The starting design is a 64-residue helical minibinder modelled against a bacterial toxin, or possibly one domain of it.

Target sequence: MYEWDEDKEARNRAKHRIGFSSVWQFEWDTAVYERDDRYDYGEERFRAFGYIGERPFCLVYTPRGENLRIISLRPMHEKEARRYGISKR

Starting binder: MTKKEIQLERLSRLEAVPDKSAKLKEMIAKARRAIEEMSEGDKDAVIRAHGMLLNAEHQAELEQ

Predicted complex (target, then binder):
Amino acid sequence: MYEWDEDKEARNRAKHRIGFSSVWQFEWDTAVYERDDRYDYGEERFRAFGYIGERPFCLVYTPRGENLRIISLRPMHEKEARRYGISKR
Amino acid sequence: MTKKEIQLERLSRLEAVPDKSAKLKEMIAKARRAIEEMSEGDKDAVIRAHGMLLNAEHQAELEQ
Repeated sequence: MYEWDEDKEARNRAKHRIGFSSVWQFEWDTAVYERDDRYDYGEERFRAFGYIGERPFCLVYTPRGENLRIISLRPMHEKEARRYGISKR
Repeated sequence: MTKKEIQLERLSRLEAVPDKSAKLKEMIAKARRAIEEMSEGDKDAVIRAHGMLLNAEHQAELEQ
């Protein structure tokens, strides 16, 4: 299952205008992956850059046994799109 | 059981679902390839397969 903190989901939806449930349409098969080590003091965090529909998104998550915990989901910034070679299609 | 073995068992259950849409059949086929090709030490491949399996399972649930 996907899991998430409901307050974090609500803040993400307010800030980025997308809910975590959009992860069910995230294209894992073509995503670009990296570890997110900017601020992680308690657990490993990872980023996946991939499509939902025709738009590229940044998904921050952490594995939790058979679950994936969703931490944030947002459209990719232009700098990120250039860095990882993934753009609106 | 290994992560791969657990995920292959879950995938086999999806493959047995009757009357699957073309979309679900493609999702299952892609997930099977990803699971079969993954190495337990390749974290990106493991996560890719895991996310693909989760999304296929959800799609099957929506169709049932």

The binder docks mainly through its third helix. Near one end, its Lys43 pairs with the target's Glu44, its Asp44 and Arg48 rest on Tyr33, and its Ile47 lies against Trp28, Tyr61 and Pro63. Farther along, binder residues His50, Leu54, Asn55 and His58 meet the target's N-terminus, the region around Trp24, and Glu66 to Leu68. The target's Asp29 touches the binder's Arg48 and Met52 and forms a salt bridge with Lys30 of the second helix.

All structures and binding effects here, however plausible, are computed rather than measured. Each mutant carries substitutions in the binder and is compared with the parent sequence, the best design up to that point.

## Mutant 1

Is tyrosine in place of Leu54, with tryptophan in place of Asn55, an upgrade over the parent sequence?

Prediction: No, it is a large downgrade, with no reliable docked arrangement. In the parent, Leu54 lies against the target's Met1, Tyr2 and Leu68, while Asn55 hydrogen-bonds to Tyr2 and the backbone of Val23, Trp24 and Phe26. Either larger side chain could crowd this patch.

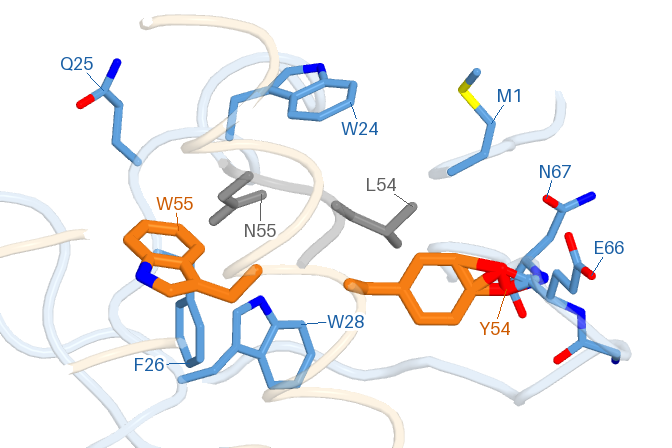
Tyrosine for Leu54 and tryptophan for Asn55 near the target's Met1, Trp24 and Phe26, with old side chains gray, new ones orange and target residues blue. Here and below, any dashes link polar atoms that lie close in one sampled model; some don't hold up in repeat predictions, and the text doesn't count them.

## Mutant 2

Would phenylalanine in place of Leu54 compromise the binder's hold?

Prediction: Yes, the hold probably loosens. The ring keeps leucine's target partners, Met1, Tyr2 and Leu68, but the binder's His50 loses its packing against the target's Asn67 and Leu68. The extra bulk may disturb this neighbor one helical turn away.

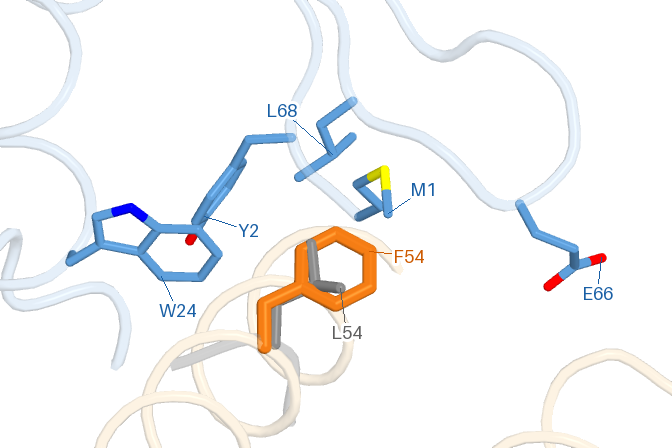
Phenylalanine for Leu54, with the target's Met1, Tyr2 and Leu68.

## Mutant 3

Does tryptophan in place of Lys30, with valine in place of Asn55, do anything to binding?

Prediction: Yes, it weakens it greatly, and the complex cannot be modelled with confidence. Tryptophan cannot form lysine's salt bridge to the target's Asp29, and valine's side chain cannot make asparagine's hydrogen bonds. Either loss could be responsible.

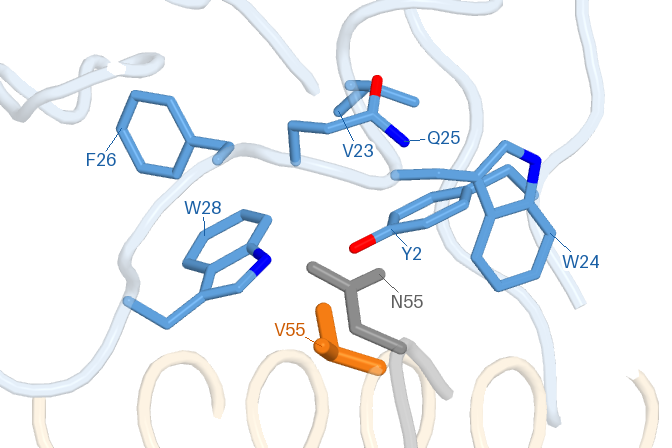
Valine for Asn55, with the target's Tyr2, Val23, Trp24 and Phe26.

## Mutant 4

Does serine in place of Asn55 improve binding?

Prediction: No, it makes binding much worse. Serine only grazes the target's Trp24, Phe26 and Trp28, and asparagine's hydrogen bonds disappear. A new contact between the binder's Lys43 and the target's Phe46 does not compensate. Though polar, serine seems too short to reach the same partners.

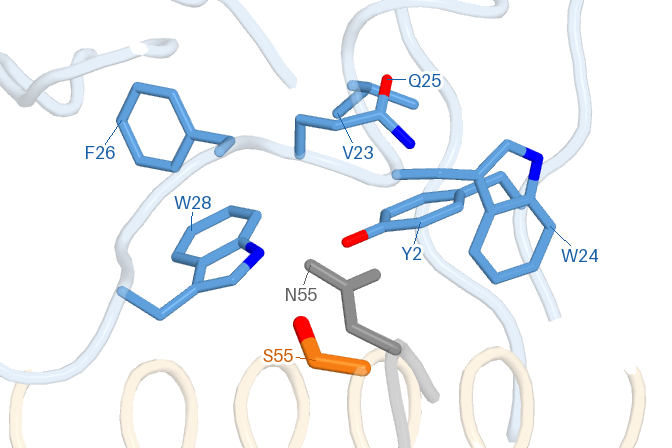
Serine for Asn55, with the target's Trp24, Phe26 and Trp28.

## Mutant 5

What would you expect aspartate in place of Asn55 to do to binding strength?

Prediction: Probably weaken it sharply. Aspartate keeps the hydrogen bond to the target's Tyr2 but loses those to the backbone of Val23, Trp24 and Phe26. It has asparagine's shape without the amide NH2, which suggests that the site needs a donor for backbone carbonyls. The binder's Lys43 also comes close to the target's like-charged Arg35.

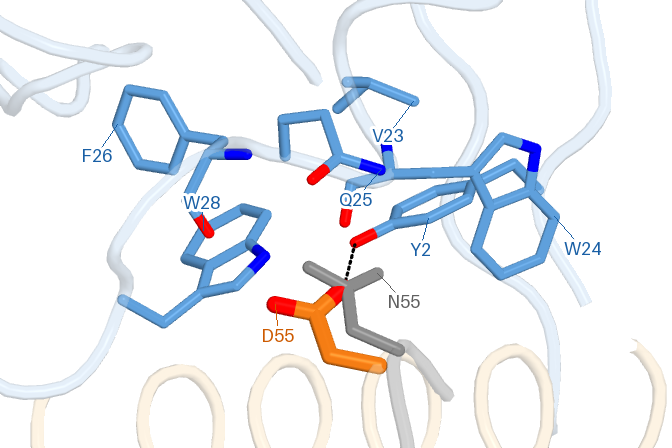
Aspartate for Asn55, with the target's Tyr2, Val23, Trp24 and Phe26.

## Mutant 6

Is phenylalanine in place of Asn55, with tryptophan in place of His58, beneficial, detrimental or neutral?

Prediction: Strongly detrimental, and no dependable binding mode emerges. Both original residues lean on the target's Trp24. The larger rings may not fit, though losing Asn55's hydrogen bonds could be enough, so little can be concluded about position 58.

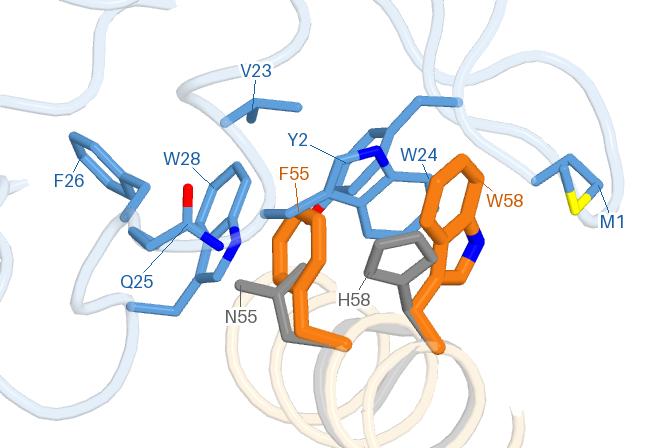
Phenylalanine for Asn55 and tryptophan for His58, laid onto the parent's pose near the target's Tyr2 and Trp24.

## Mutant 7

Is leucine in place of Arg10, with valine in place of Arg48, an upgrade?

Prediction: No, it is a major downgrade. The first helix gives up Arg10's faint touch on the target's Glu66. Valine at 48 keeps the target's Tyr33 but trades Asp29 for Trp28. Despite small gains elsewhere, the binder's Lys43 loses its salt bridge and its Asp44 leaves Tyr33, suggesting that this end of the helix sits differently.

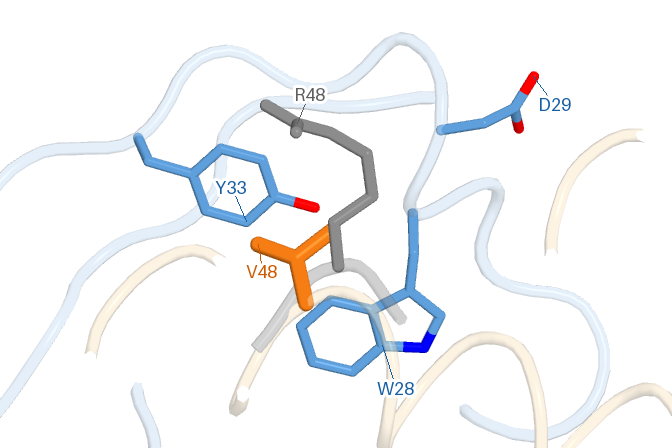
Valine for Arg48, with the target's Trp28, Asp29 and Tyr33.

## Mutant 8

Would methionine in place of Arg10, with alanine in place of Met52, compromise the hold?

Prediction: Yes, it likely would. Met10 finds no lasting partner, and where Met52 rested on the target's Asp29, alanine merely brushes Trp28. The binder's Lys43 also loses its salt bridge. Reduced packing at 52 is a plausible cause, but the substitutions cannot be separated.

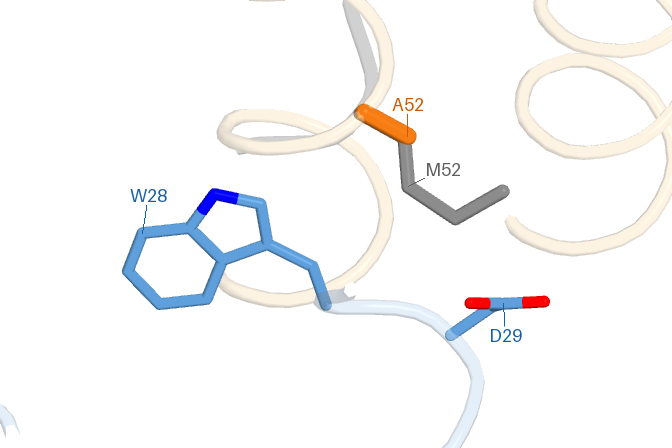
Alanine for Met52, with the target's Trp28 and Asp29.

## Mutant 9

Does lysine in place of His50 do anything to binding?

Prediction: Yes, it strengthens it. Histidine hydrogen-bonds to the backbone of the target's Glu66; lysine bonds to that of Gly65 instead, still lying against Glu66 and Leu68 but leaving Asn67. A long, flexible, positive side chain may suit this acidic loop and its carbonyls. This mutant becomes the parent sequence.

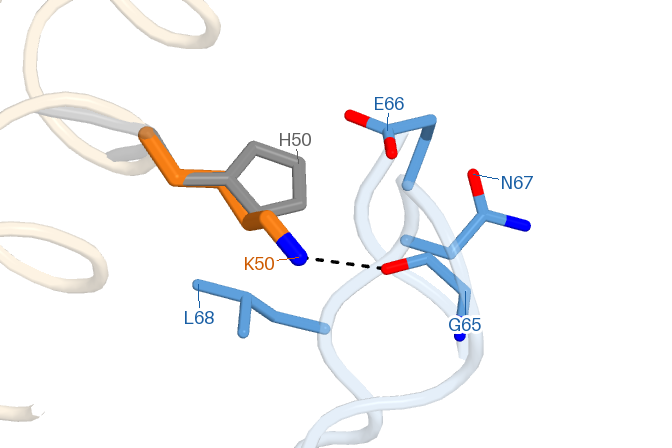
Lysine for His50, with the target's Gly65, Glu66, Asn67 and Leu68.

## Mutant 10

Does tyrosine in place of both Arg48 and Leu54 improve binding?

Prediction: No, it makes binding far worse, leaving the binder's placement uncertain. Position 48 loses its positive charge beside the target's Asp29, and position 54 brings a hydroxyl to the largely nonpolar Met1, Tyr2 and Leu68. Both mutants with Tyr54 fare badly, but each has a second substitution.

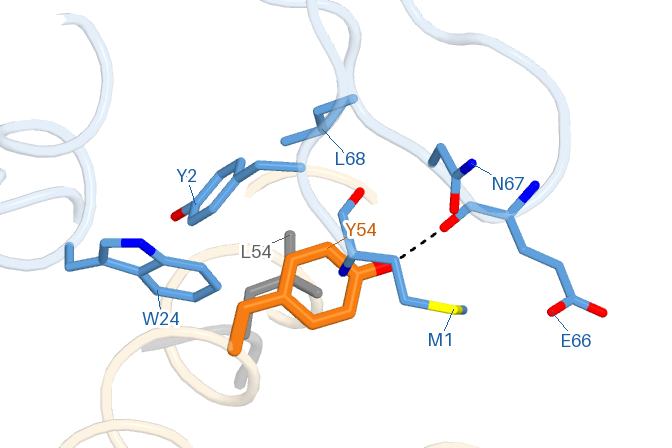
Tyrosine for Leu54, with the target's Met1, Tyr2 and Leu68.

## Mutant 11

What would you expect from aspartate in place of Arg10, with asparagine in place of Lys50?

Prediction: Probably weaker binding. In this parent, Arg10 forms a salt bridge with the target's Glu66, which aspartate cannot keep. Asparagine at 50 loses the bond to the target's Gly65 and scarcely reaches Glu66 and Leu68, while the binder's Leu54 also slips off Leu68. Both substitutions remove positive charge near an acidic loop, which may explain the decline.

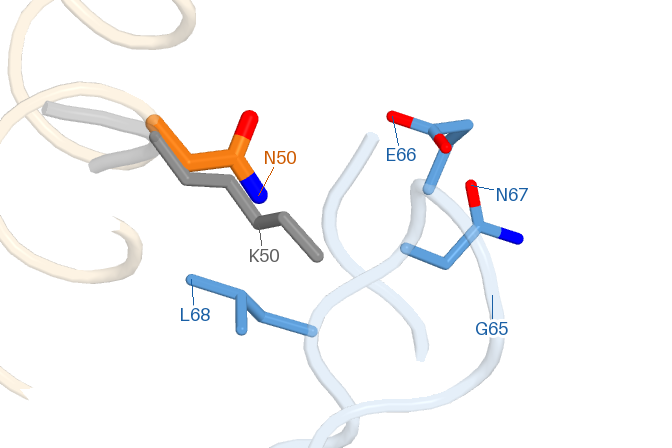
Asparagine for Lys50, with the target's Gly65, Glu66 and Leu68.

## Mutant 12

Which label fits valine in place of Gly51: beneficial, detrimental or neutral?

Prediction: Severely detrimental, with no credible docked structure. Glycine makes only light contact with the target's Tyr2 and Trp28, but having no side chain probably lets the helix approach them closely. A branched valine would prop the surfaces apart.

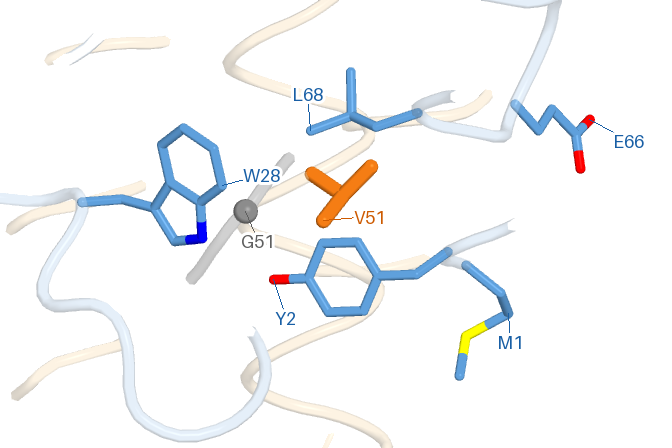
Valine for Gly51, with the target's Tyr2 and Trp28.

## Mutant 13

Is leucine in place of Gln7, with phenylalanine in place of Leu54, an upgrade?

Prediction: Yes, it is an upgrade. Neither residue at 7 holds a contact with the target, and Phe54 again covers the target's Met1, Tyr2 and Leu68. The binder's Ile47 exchanges the target's Tyr33 for Leu68, while its Lys50 leaves Leu68 and its Arg10 loses the salt bridge. These contacts do not explain the gain. Phe54 was unfavorable beside His50, so the difference may come from Lys50, Leu7 or both. Both substitutions enter the parent sequence.

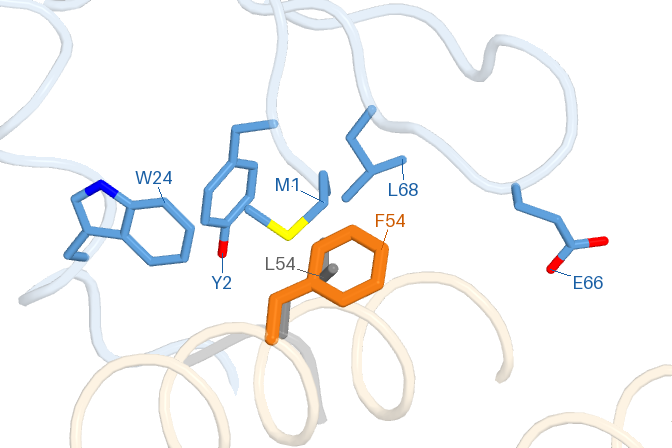
Phenylalanine for Leu54, with the target's Met1, Tyr2, Glu66 and Leu68.

## Mutant 14

Would glutamate in place of Asp44, with histidine in place of Phe54, compromise the hold?

Prediction: Yes, probably severely. Glutamate rests on the target's Tyr33 as aspartate does. Histidine stays against the target's Met1 and Tyr2 and adds a hydrogen bond to Met1's backbone, but loses Leu68. A polar ring in this greasy patch is the likelier cause, though it is not tested alone.

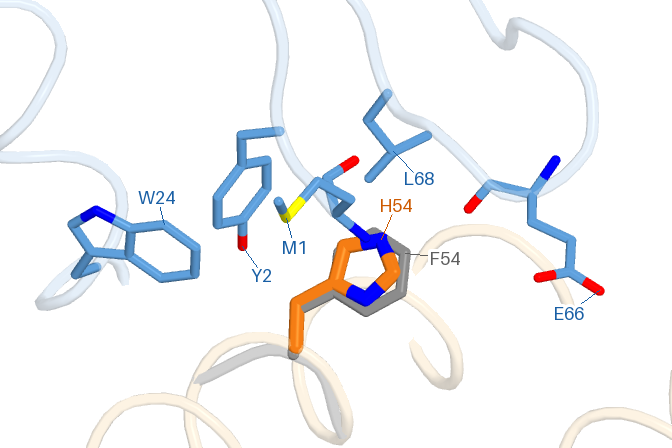
Histidine for Phe54, with the target's Met1, Tyr2 and Leu68.

## Mutant 15

Does glutamine in place of Arg48 do anything to binding?

Prediction: Not really, it is about neutral. Glutamine keeps arginine's packing on the target's Trp28, Asp29 and Tyr33 and adds hydrogen bonds to the backbone of Trp28 and Asp29. These may offset the lost charge. The parent keeps Arg48.

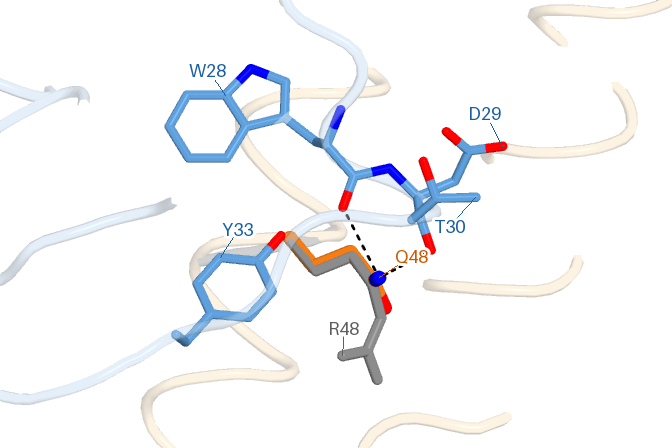
Glutamine for Arg48, with the target's Trp28, Asp29 and Tyr33.

## Mutant 16

Does tyrosine in place of Arg48, with alanine in place of Lys50, improve binding?

Prediction: No, it makes binding considerably worse. Tyrosine still meets the target's Trp28, Asp29 and Tyr33, whereas alanine loses lysine's bond to the Gly65 backbone and gains nothing. The contacts point toward position 50, but a rigid ring at 48 may also be costly.

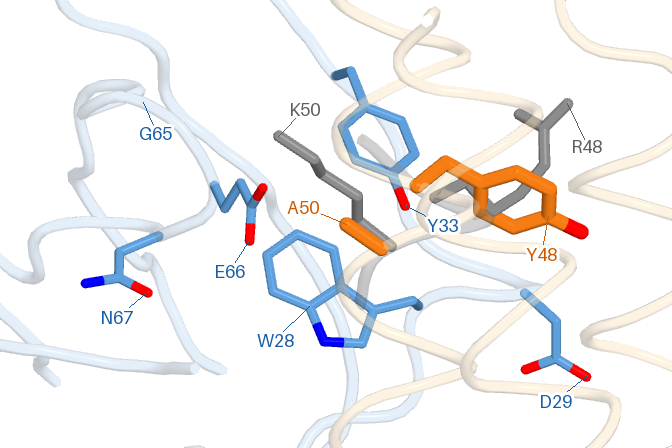
Tyrosine for Arg48 and alanine for Lys50, with the target's Asp29, Tyr33 and Gly65.

## Mutant 17

What would histidine in place of Lys43, with valine in place of Gly51, be expected to do?

Prediction: Probably weaken binding drastically, as the model cannot settle on a complex. In the parent, Lys43 pairs with the target's Glu44, and Gly51's backbone hydrogen-bonds to the target's Tyr2. Valine at 51 is very damaging alone, so the effect of His43 remains unknown.

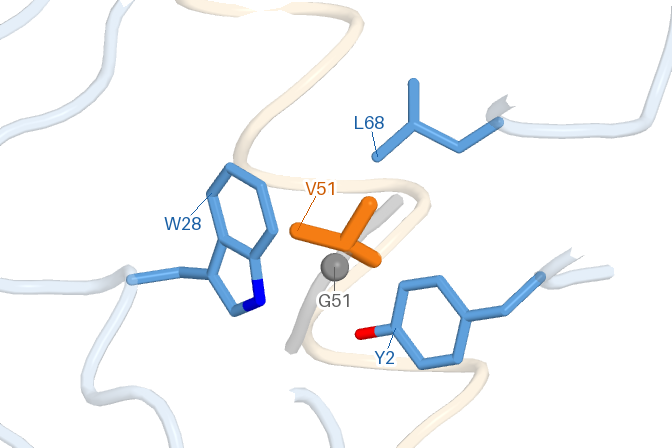
Valine for Gly51, with the target's Tyr2, Trp28 and Leu68.

## Mutant 18

Is valine in place of Lys43, with histidine in place of Asp44, beneficial, detrimental or neutral?

Prediction: Beneficial. Valine gives up the salt bridge to the target's Glu44 and settles on Phe46, while histidine extends aspartate's contact with Tyr33 to Glu34 and Phe46. The binder's Ile47 regains the target's Pro63. Its Arg48 leaves Trp28 but forms a salt bridge and a backbone hydrogen bond with the target's Asp29, which Lys30 releases. Packing against these aromatic strand residues appears to outweigh the lost ion pairs. Both substitutions join the parent sequence.

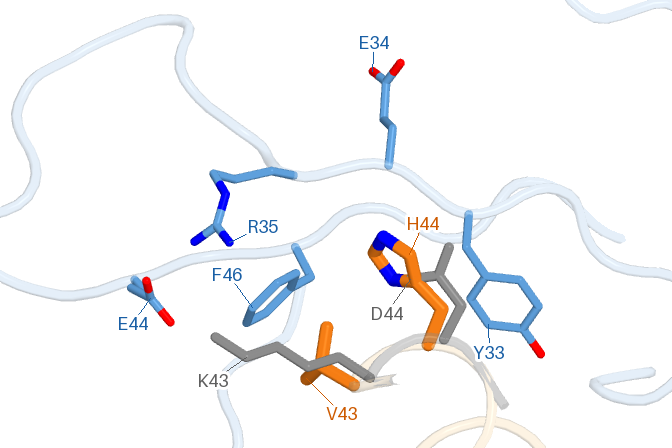
Valine for Lys43 and histidine for Asp44, with the target's Tyr33, Glu34, Glu44 and Phe46.

## Mutant 19

Is isoleucine in place of Val43, with arginine in place of Met52, an upgrade?

Prediction: No, it is a steep downgrade. Isoleucine keeps valine's contact with the target's Phe46. Arg52 forms a salt bridge with the target's Asp29 but loses methionine's packing on Trp28. The binder's Arg48 loses its bonds to Asp29 and returns to Trp28, and its Ile47 leaves Pro63. The two arginines may be competing for one aspartate.

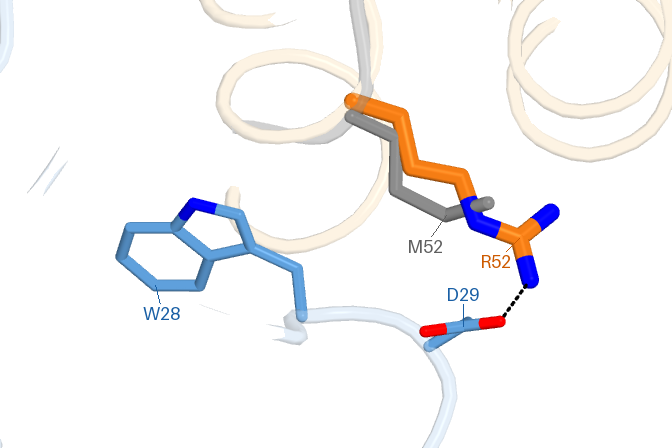
Arginine for Met52, with the target's Trp28 and Asp29.

## What the target wants

The best design is mutant 18, predicted to bind far better than the start, with a confidently modelled interface. It carries Leu7, Val43, His44, Lys50 and Phe54.

Final binder: MTKKEILLERLSRLEAVPDKSAKLKEMIAKARRAIEEMSEGDVHAVIRAKGMLFNAEHQAELEQ

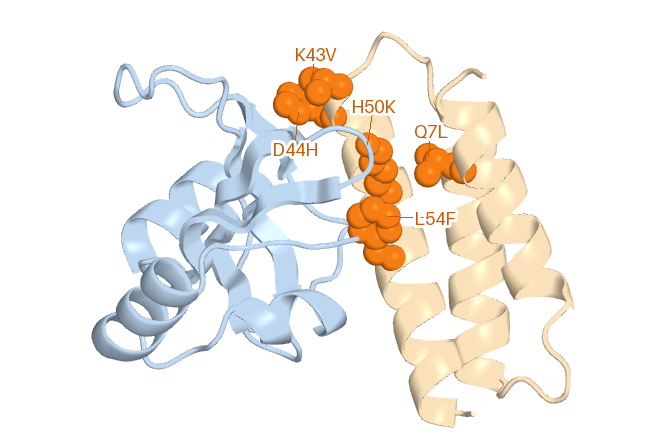
The whole final complex, with the target pale blue, the binder pale orange and side chains that differ from the start as orange spheres.

The predictions favor a third helix that keeps Asn55, whose amide bonds to the target's Tyr2 and the backbone around Trp24, and Gly51, which leaves room for a close approach. At 54 they favor a hydrophobic side chain over the target's Met1, Tyr2 and Leu68, with phenylalanine preferred only in the company of Lys50 and Leu7. At 50 they favor lysine, long enough to reach the target's Gly65 backbone.

At the other end, Val43 and His44 together suit the target's Phe46 and Tyr33, and position 48 takes a long polar residue, arginine or glutamine, beside the target's Asp29. The binder's Ile47, Met52 and His58 supply packing, though none is varied alone.

The predictions argue against replacing Asn55 or adding bulk at 51. Less certainly, since the evidence comes from paired substitutions, they disfavor polar rings at 54, short side chains at 50, valine or tyrosine at 48, and alanine or a competing arginine at 52.